# Mutations of a nanobody directed at a bacterial DinB family protein

A tryptophan marks the chosen site on the target, a bacterial DinB family protein, alongside a short loop and a cluster of acidic helical residues. The binder was a 118-residue nanobody.

Target sequence: MPESTFVNGDAMKLSTENTVAQHFETTLLRLLEETFENVQGAFLDKGTSLLQTLASLSSEQASVPVSESGASIAGHVEHTRFYLAVLLDAAHGKLTGTIDWEQSWQVKTVTPEKWTALQAALRETYQQVLTLVKTEGNWEDEEHVGDTMAILAHTAYHLGAIRMALAVVR

Starting nanobody: QVQLVETGGGLVQPGGSLKLSCAASGSSLSSYYSGWYRQAPGKQRELVATMSRGGSTTSEDSVKGRFTISRDNAKNTVYLQMNSLKPEDTAVYYCNAFSIRNPDLSYWGQGTQVTVSS

The predicted pose of the binder on its target:
Amino acid sequence: MPESTFVNGDAMKLSTENTVAQHFETTLLRLLEETFENVQGAFLDKGTSLLQTLASLSSEQASVPVSESGASIAGHVEHTRFYLAVLLDAAHGKLTGTIDWEQSWQVKTVTPEKWTALQAALRETYQQVLTLVKTEGNWEDEEHVGDTMAILAHTAYHLGAIRMALAVVR
Amino acid sequence: QVQLVETGGGLVQPGGSLKLSCAASGSSLSSYYSGWYRQAPGKQRELVATMSRGGSTTSEDSVKGRFTISRDNAKNTVYLQMNSLKPEDTAVYYCNAFSIRNPDLSYWGQGTQVTVSS
Repeated sequence: MPESTFVNGDAMKLSTENTVAQHFETTLLRLLEETFENVQGAFLDKGTSLLQTLASLSSEQASVPVSESGASIAGHVEHTRFYLAVLLDAAHGKLTGTIDWEQSWQVKTVTPEKWTALQAALRETYQQVLTLVKTEGNWEDEEHVGDTMAILAHTAYHLGAIRMALAVVR
Repeated sequence: QVQLVETGGGLVQPGGSLKLSCAASGSSLSSYYSGWYRQAPGKQRELVATMSRGGSTTSEDSVKGRFTISRDNAKNTVYLQMNSLKPEDTAVYYCNAFSIRNPDLSYWGQGTQVTVSS
């Protein structure tokens, strides 16, 4: 009798579970890349990713108060970076107390040097999120799924706010 | 809106034990980081122990090995088991729950007094 690597419905269940997790991770990575870095047409117009948007702005434009709270684009960027950093710390077991979310809004204005540094810090933190997803993702764990989806949604929310603010600063 | 209510405080002799409870209503504690803090008279509030949403715990060095945080999800309650109590553990103990995904979701209880004295 021939040996079978597929003996019943259990193999299909296992294949489906593996496929779902693989599709989730692949899709999450594509959406993160589109949101932060390179538009691929999933939900953004050409040239409108976060890092592409920021690269077109001077430190003076990034320092203009633009939101209802008086926050600047630079403030939104630091808040976004801070959110990622908090969720990275939680994922690595480094979060040991309450979070001072008011601290995430402390950036108001930036010099050209600080603006360059803030964009580099955002890119670095985003790369750490990609590494987390690629090497430490556990897609059976609600915390990992929920936290990485929250990163995506929160970043997209602030990208939208920043893009609306372009009408004020350009 | 989450409400947190601490119970279980009281007067205890040195070397004794107490178990504090923090009952939550309005939302499940499994969605939050939970923690116990304490504040002695004239001192700043300090972290005692925390629990992640998935149940991982940490304790401050001054209480490590003596205090244990735990959670019962069915009762929506977080506990602090305090053993080998010392006079320096005398403080008001506060329960906290906070969300790392939503900055507006951080809650504190009213506190419960623990007094360790002969």

No affinities were measured, and all structures and binding outcomes are computed predictions. Numbering is sequential along each chain, not by an antibody scheme. Each mutant was built from, and compared with, the best design so far, the incumbent.

## Arginine 53 to lysine

The binder's Arg53, in CDR2, packed against target Glu143 and formed salt bridges with Glu143 and Asp147. The sequence containing lysine was predicted to bind more loosely. It could not be placed reliably on the target. Lysine keeps the charge but may bridge two carboxylates less well than arginine's broad guanidinium group.

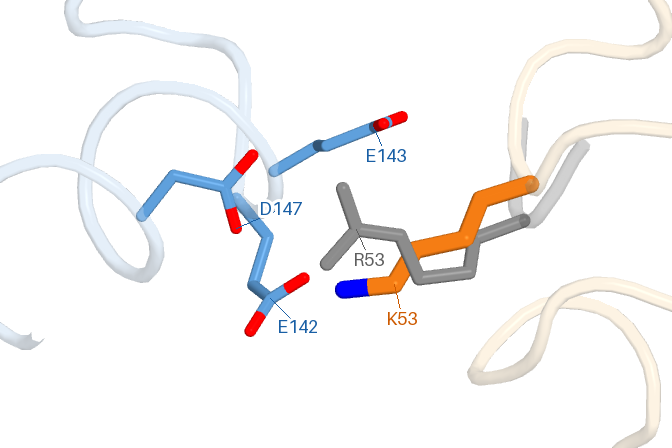
Arginine 53 to lysine near Glu142, Glu143 and Asp147, with the old side chain gray, the new one orange and target residues blue. The close-ups each come from a single predicted structure, whose polar contacts are dashed; a bond that most other predictions lack is treated as absent in the text.

## Serine 99 to isoleucine

The binder's Ser99, in CDR3, only grazed target Trp101. Isoleucine pushed predicted binding sharply downward. No dependable binding mode emerged, and so marginal a contact does not explain the loss, although a bulky, branched residue might disturb the shape of CDR3.

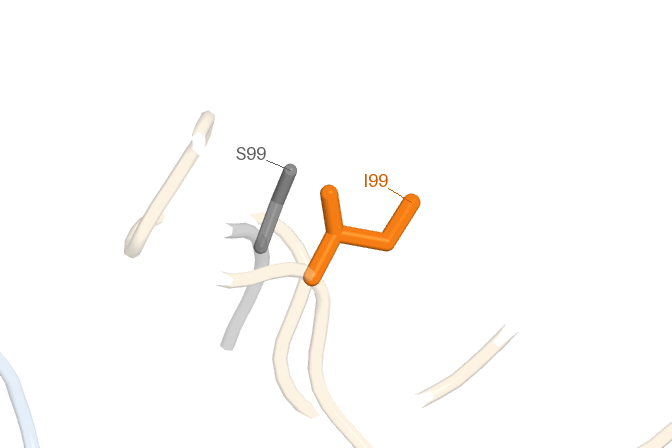
Serine 99 to isoleucine, with no target residue near enough to draw.

## Serine 99 to aspartate

The same serine, at the fringe of target Trp101, was changed to aspartate. Predicted binding was on par with the incumbent's, and the serine stayed. Asp99 made no persistent target contact, suggesting that this position tolerates a small polar residue without gaining from it.

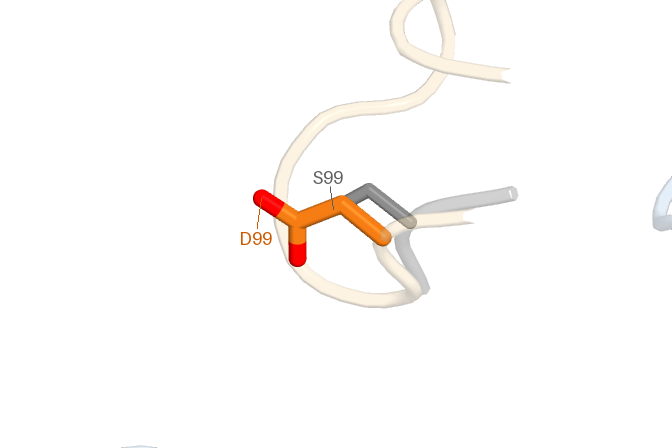
Serine 99 to aspartate, with no target residue within drawing range.

## Arginine 101 to tyrosine

The binder's Arg101, in CDR3, formed salt bridges with target Glu142 and Asp147, lay against Gly146, Asp147 and Ala150, and hydrogen-bonded through its backbone to Tyr83. The tyrosine mutant was predicted to bind more loosely. Its placement was uncertain, probably because a neutral ring cannot replace the charge pairing.

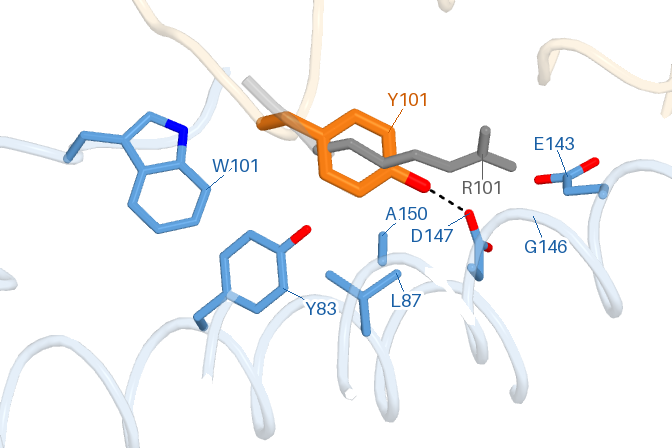
Arginine 101 to tyrosine among target residues including Tyr83, Glu143 and Asp147.

## Threonine 50 to glutamate

The binder's Thr50, in CDR2, scarcely reached target Thr96. Glutamate pushed predicted binding strongly upward, and this mutant became the incumbent. Glu50 packed against Thr96 and hydrogen-bonded to the backbone of Gly97. The longer side chain apparently spanned a gap, offering its carboxylate to an exposed amide of the target loop.

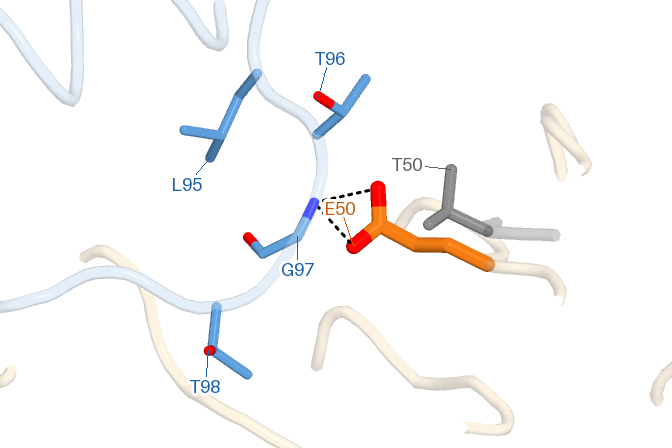
Threonine 50 to glutamate beside target Leu95, Thr96, Gly97 and Thr98.

## Isoleucine 100 to proline

In the incumbent, CDR3 residue Ile100 rested against target Leu87 and Ile99. Predicted binding with proline was better than the incumbent's, and the mutation was carried forward. Pro100 contacted Leu87 and Leu95, while binder Arg101 lost a hydrogen bond to the target's Glu143 backbone. Proline may have stiffened CDR3 while still suiting this nonpolar patch.

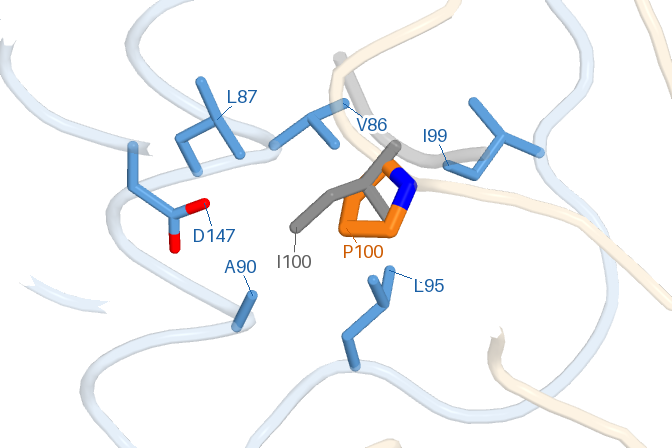
Isoleucine 100 to proline near target Leu87, Leu95 and Ile99.

## Arginine 53 to histidine and phenylalanine 98 to tyrosine

The binder's Arg53 paired with target Glu143 and Asp147, while its Phe98, in CDR3, lay across target Leu95, Gly97, Thr98 and Ile99. The sequence containing both mutations was predicted to bind far more loosely. No credible complex was obtained. Histidine is shorter than arginine and mostly neutral, and tyrosine adds a hydroxyl to a packed ring, so either could have been responsible.

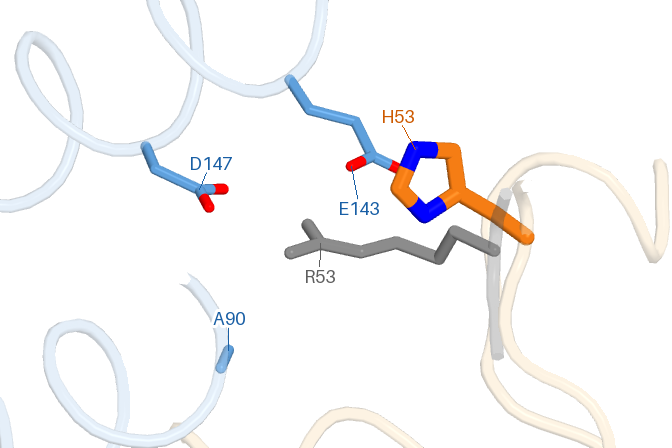
Arginine 53 to histidine, with the mutant laid onto the earlier design's pose, near target Ala90, Glu143 and Asp147.

## Glycine 54 to arginine and threonine 58 to lysine

In CDR2, the backbone of Gly54 hydrogen-bonded to target Glu143, and Thr58 brushed target Thr96. Together the mutations pushed predicted binding downward. Arg54 nevertheless formed a salt bridge with target Glu143 and a hydrogen bond with His144, Lys58 skimmed the target loop, and binder Glu50 gained a hydrogen bond to Thr96. These contacts do not explain the decline, though losing glycine's backbone freedom might have contributed.

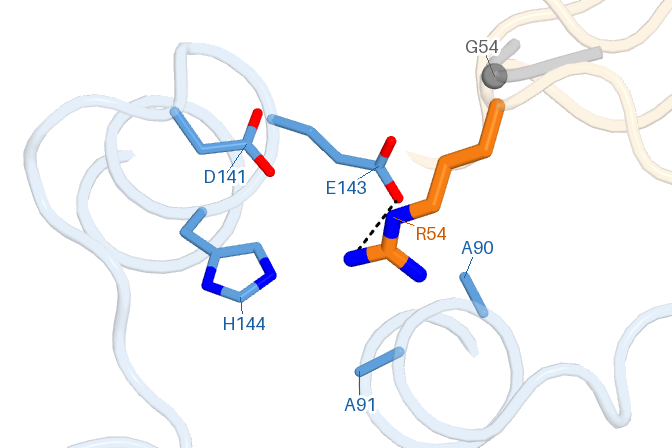
Glycine 54 to arginine near target Asp141, Glu143 and His144.

## Proline 103 to tryptophan

The binder's Pro103, in CDR3, sat against target Tyr83 and Trp101. Predicted binding with tryptophan was far worse than the incumbent's. Trp103 contacted target His79, Trp101 and His154 and made a backbone hydrogen bond to Trp101. Elsewhere, binder Tyr33 lost target Leu95, binder Phe98 lost target Thr98, and framework Tyr37 moved its hydrogen bond from the target's Thr98 backbone to that of Gly97. The large ring seemingly shifted the binder along the target loop.

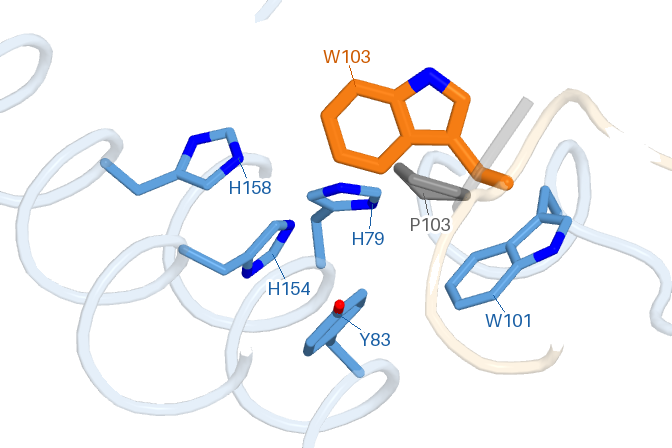
Proline 103 to tryptophan among target His79, Tyr83, Trp101, His154 and His158.

## Tyrosine 33 to leucine and serine 106 to leucine

Tyr33, in CDR1, packed against target Leu95, and Ser106, in CDR3, lightly touched target Thr98. The double mutant was predicted to bind much more loosely. Both leucines kept those partners, but binder Tyr37 no longer packed against Thr98. Binder Pro100 gained target Ala90, and Arg101 regained its bond to the Glu143 backbone. Leucine may cover Leu95 less well than a ring, but the two mutations were not separated.

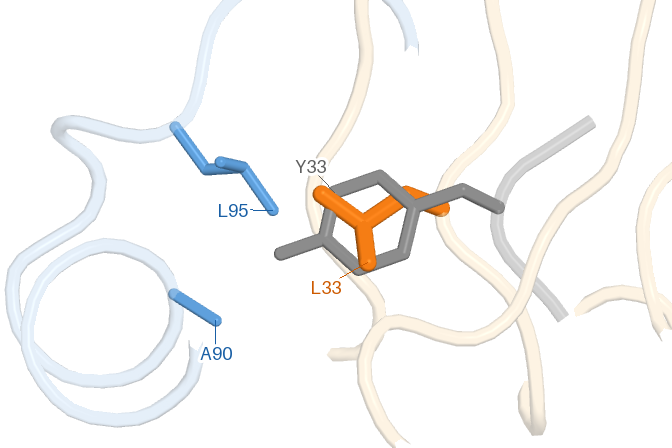
Tyrosine 33 to leucine beside target Ala90 and Leu95.

## Threonine 58 to proline and arginine 101 to glutamine

The binder's Thr58 made glancing contact with target Thr96, while Arg101 bridged target Glu142 and Asp147. This pair of mutations drove predicted binding steeply downward. The model found no convincing arrangement. Loss of the charge at 101 would fit the earlier tyrosine result, although proline could also have distorted CDR2.

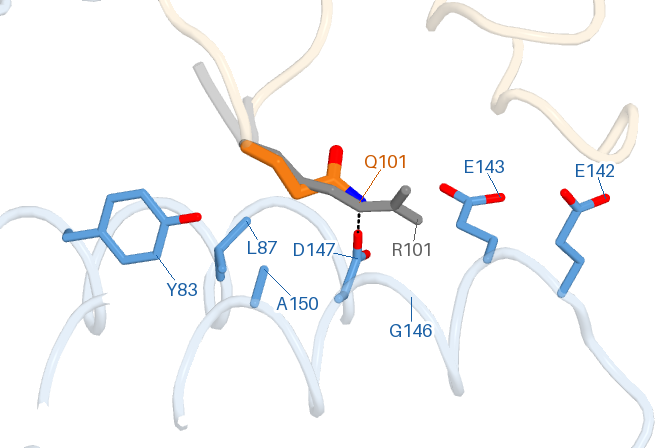
Arginine 101 to glutamine near target Tyr83, Glu142 and Asp147.

## Phenylalanine 98 to serine

The binder's Phe98 covered target Leu95, Gly97, Thr98 and Ile99. Predicted binding with serine was far worse than the incumbent's. Ser98 held no lasting target contact, binder Tyr37 stopped packing against Thr98, and binder Pro100 lost Leu95. The ring thus appeared both to cover the loop and to support neighboring contacts.

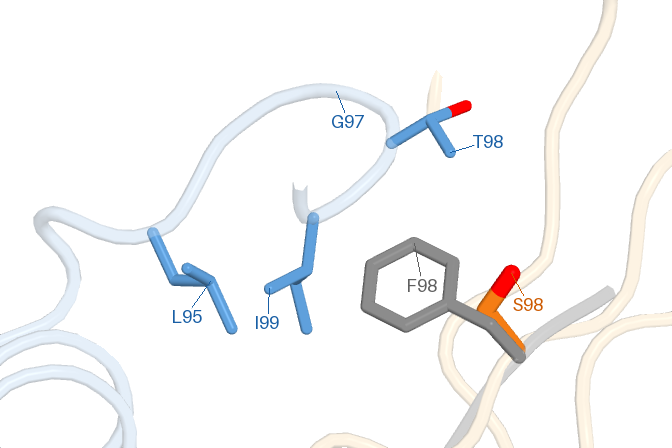
Phenylalanine 98 to serine opposite target Leu95, Gly97, Thr98 and Ile99.

## Proline 103 to glutamate and serine 106 to asparagine

The binder's Pro103 touched target Tyr83 and Trp101, and Ser106 lay at the edge of target Thr98. The sequence containing both mutations was predicted to bind more tightly and became the incumbent. Glu103 packed against Trp101 but not Tyr83, and Asn106 remained peripheral. The contacts offered no clear reason for the gain, and neither mutation could be credited alone.

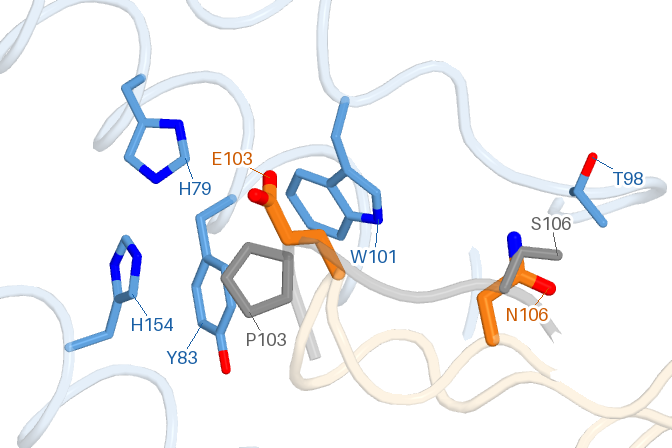
Proline 103 to glutamate and serine 106 to asparagine, with target His79, Tyr83, Thr98, Trp101 and His154.

## Tyrosine 33 to histidine and proline 100 to isoleucine

The binder's Tyr33 met target Leu95, and Pro100 met both Leu87 and Leu95. The two mutations pushed predicted binding downward. His33 retained Leu95, Ile100 contacted target Leu87, Ala90 and Leu95, and binder Glu50 added a hydrogen bond to Thr96. The decline agreed with the earlier preference for proline, although the smaller, more polar histidine may have shared the cost.

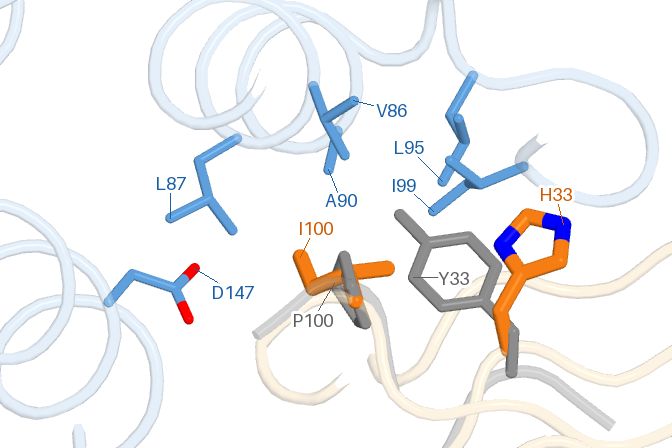
Proline 100 to isoleucine and tyrosine 33 to histidine, with target residues including Leu87, Ala90 and Leu95.

## Tyrosine 33 to arginine

The binder's Tyr33, resting on target Leu95, was mutated alone. Predicted binding with arginine was worse than the incumbent's. Arg33 packed against Leu95 and hydrogen-bonded to its backbone, and binder Glu50 gained a hydrogen bond to Thr96. Since the leucine and histidine mutants also kept Leu95 yet fared worse, tyrosine's broad ring probably fitted best.

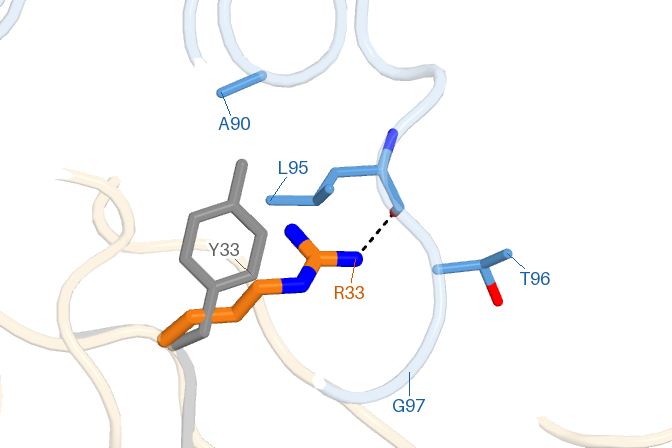
Tyrosine 33 to arginine beside target Ala90, Leu95, Thr96 and Gly97.

## The final design and what the target favored

The best design carried threonine 50 to glutamate, isoleucine 100 to proline, proline 103 to glutamate and serine 106 to asparagine. Its interface was confidently modelled, and it was predicted to bind far better than the starting nanobody.

Final sequence: QVQLVETGGGLVQPGGSLKLSCAASGSSLSSYYSGWYRQAPGKQRELVAEMSRGGSTTSEDSVKGRFTISRDNAKNTVYLQMNSLKPEDTAVYYCNAFSPRNEDLNYWGQGTQVTVSS

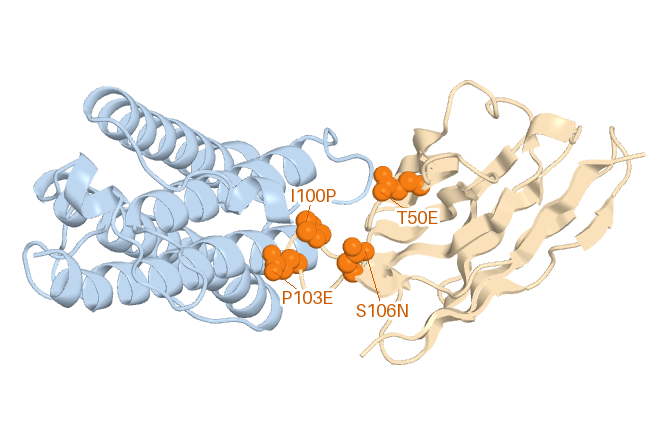
The final complex, with the target pale blue, the binder pale orange and side chains that differ from the start shown as orange spheres.

Against the target loop from Leu95 to Ile99, the predictions favored aromatic cover from binder Phe98 and Tyr33, with Glu50 and Tyr37 hydrogen-bonding to the loop's backbone. They favored a compact proline at binder position 100 against target Leu87 and Leu95. Opposite target Glu142, Glu143 and Asp147, they favored arginines at binder positions 53 and 101, and even lysine fell short at 53. Beside target Trp101, binder Glu103 was favored, though tested only with Asn106.

The predictions argued against replacing either arginine, shrinking Phe98, exchanging Tyr33, or placing isoleucine at binder position 99 or tryptophan at 103. Extra positive charge at binder positions 54 and 58, tested together, was also disfavored despite forming a new salt bridge.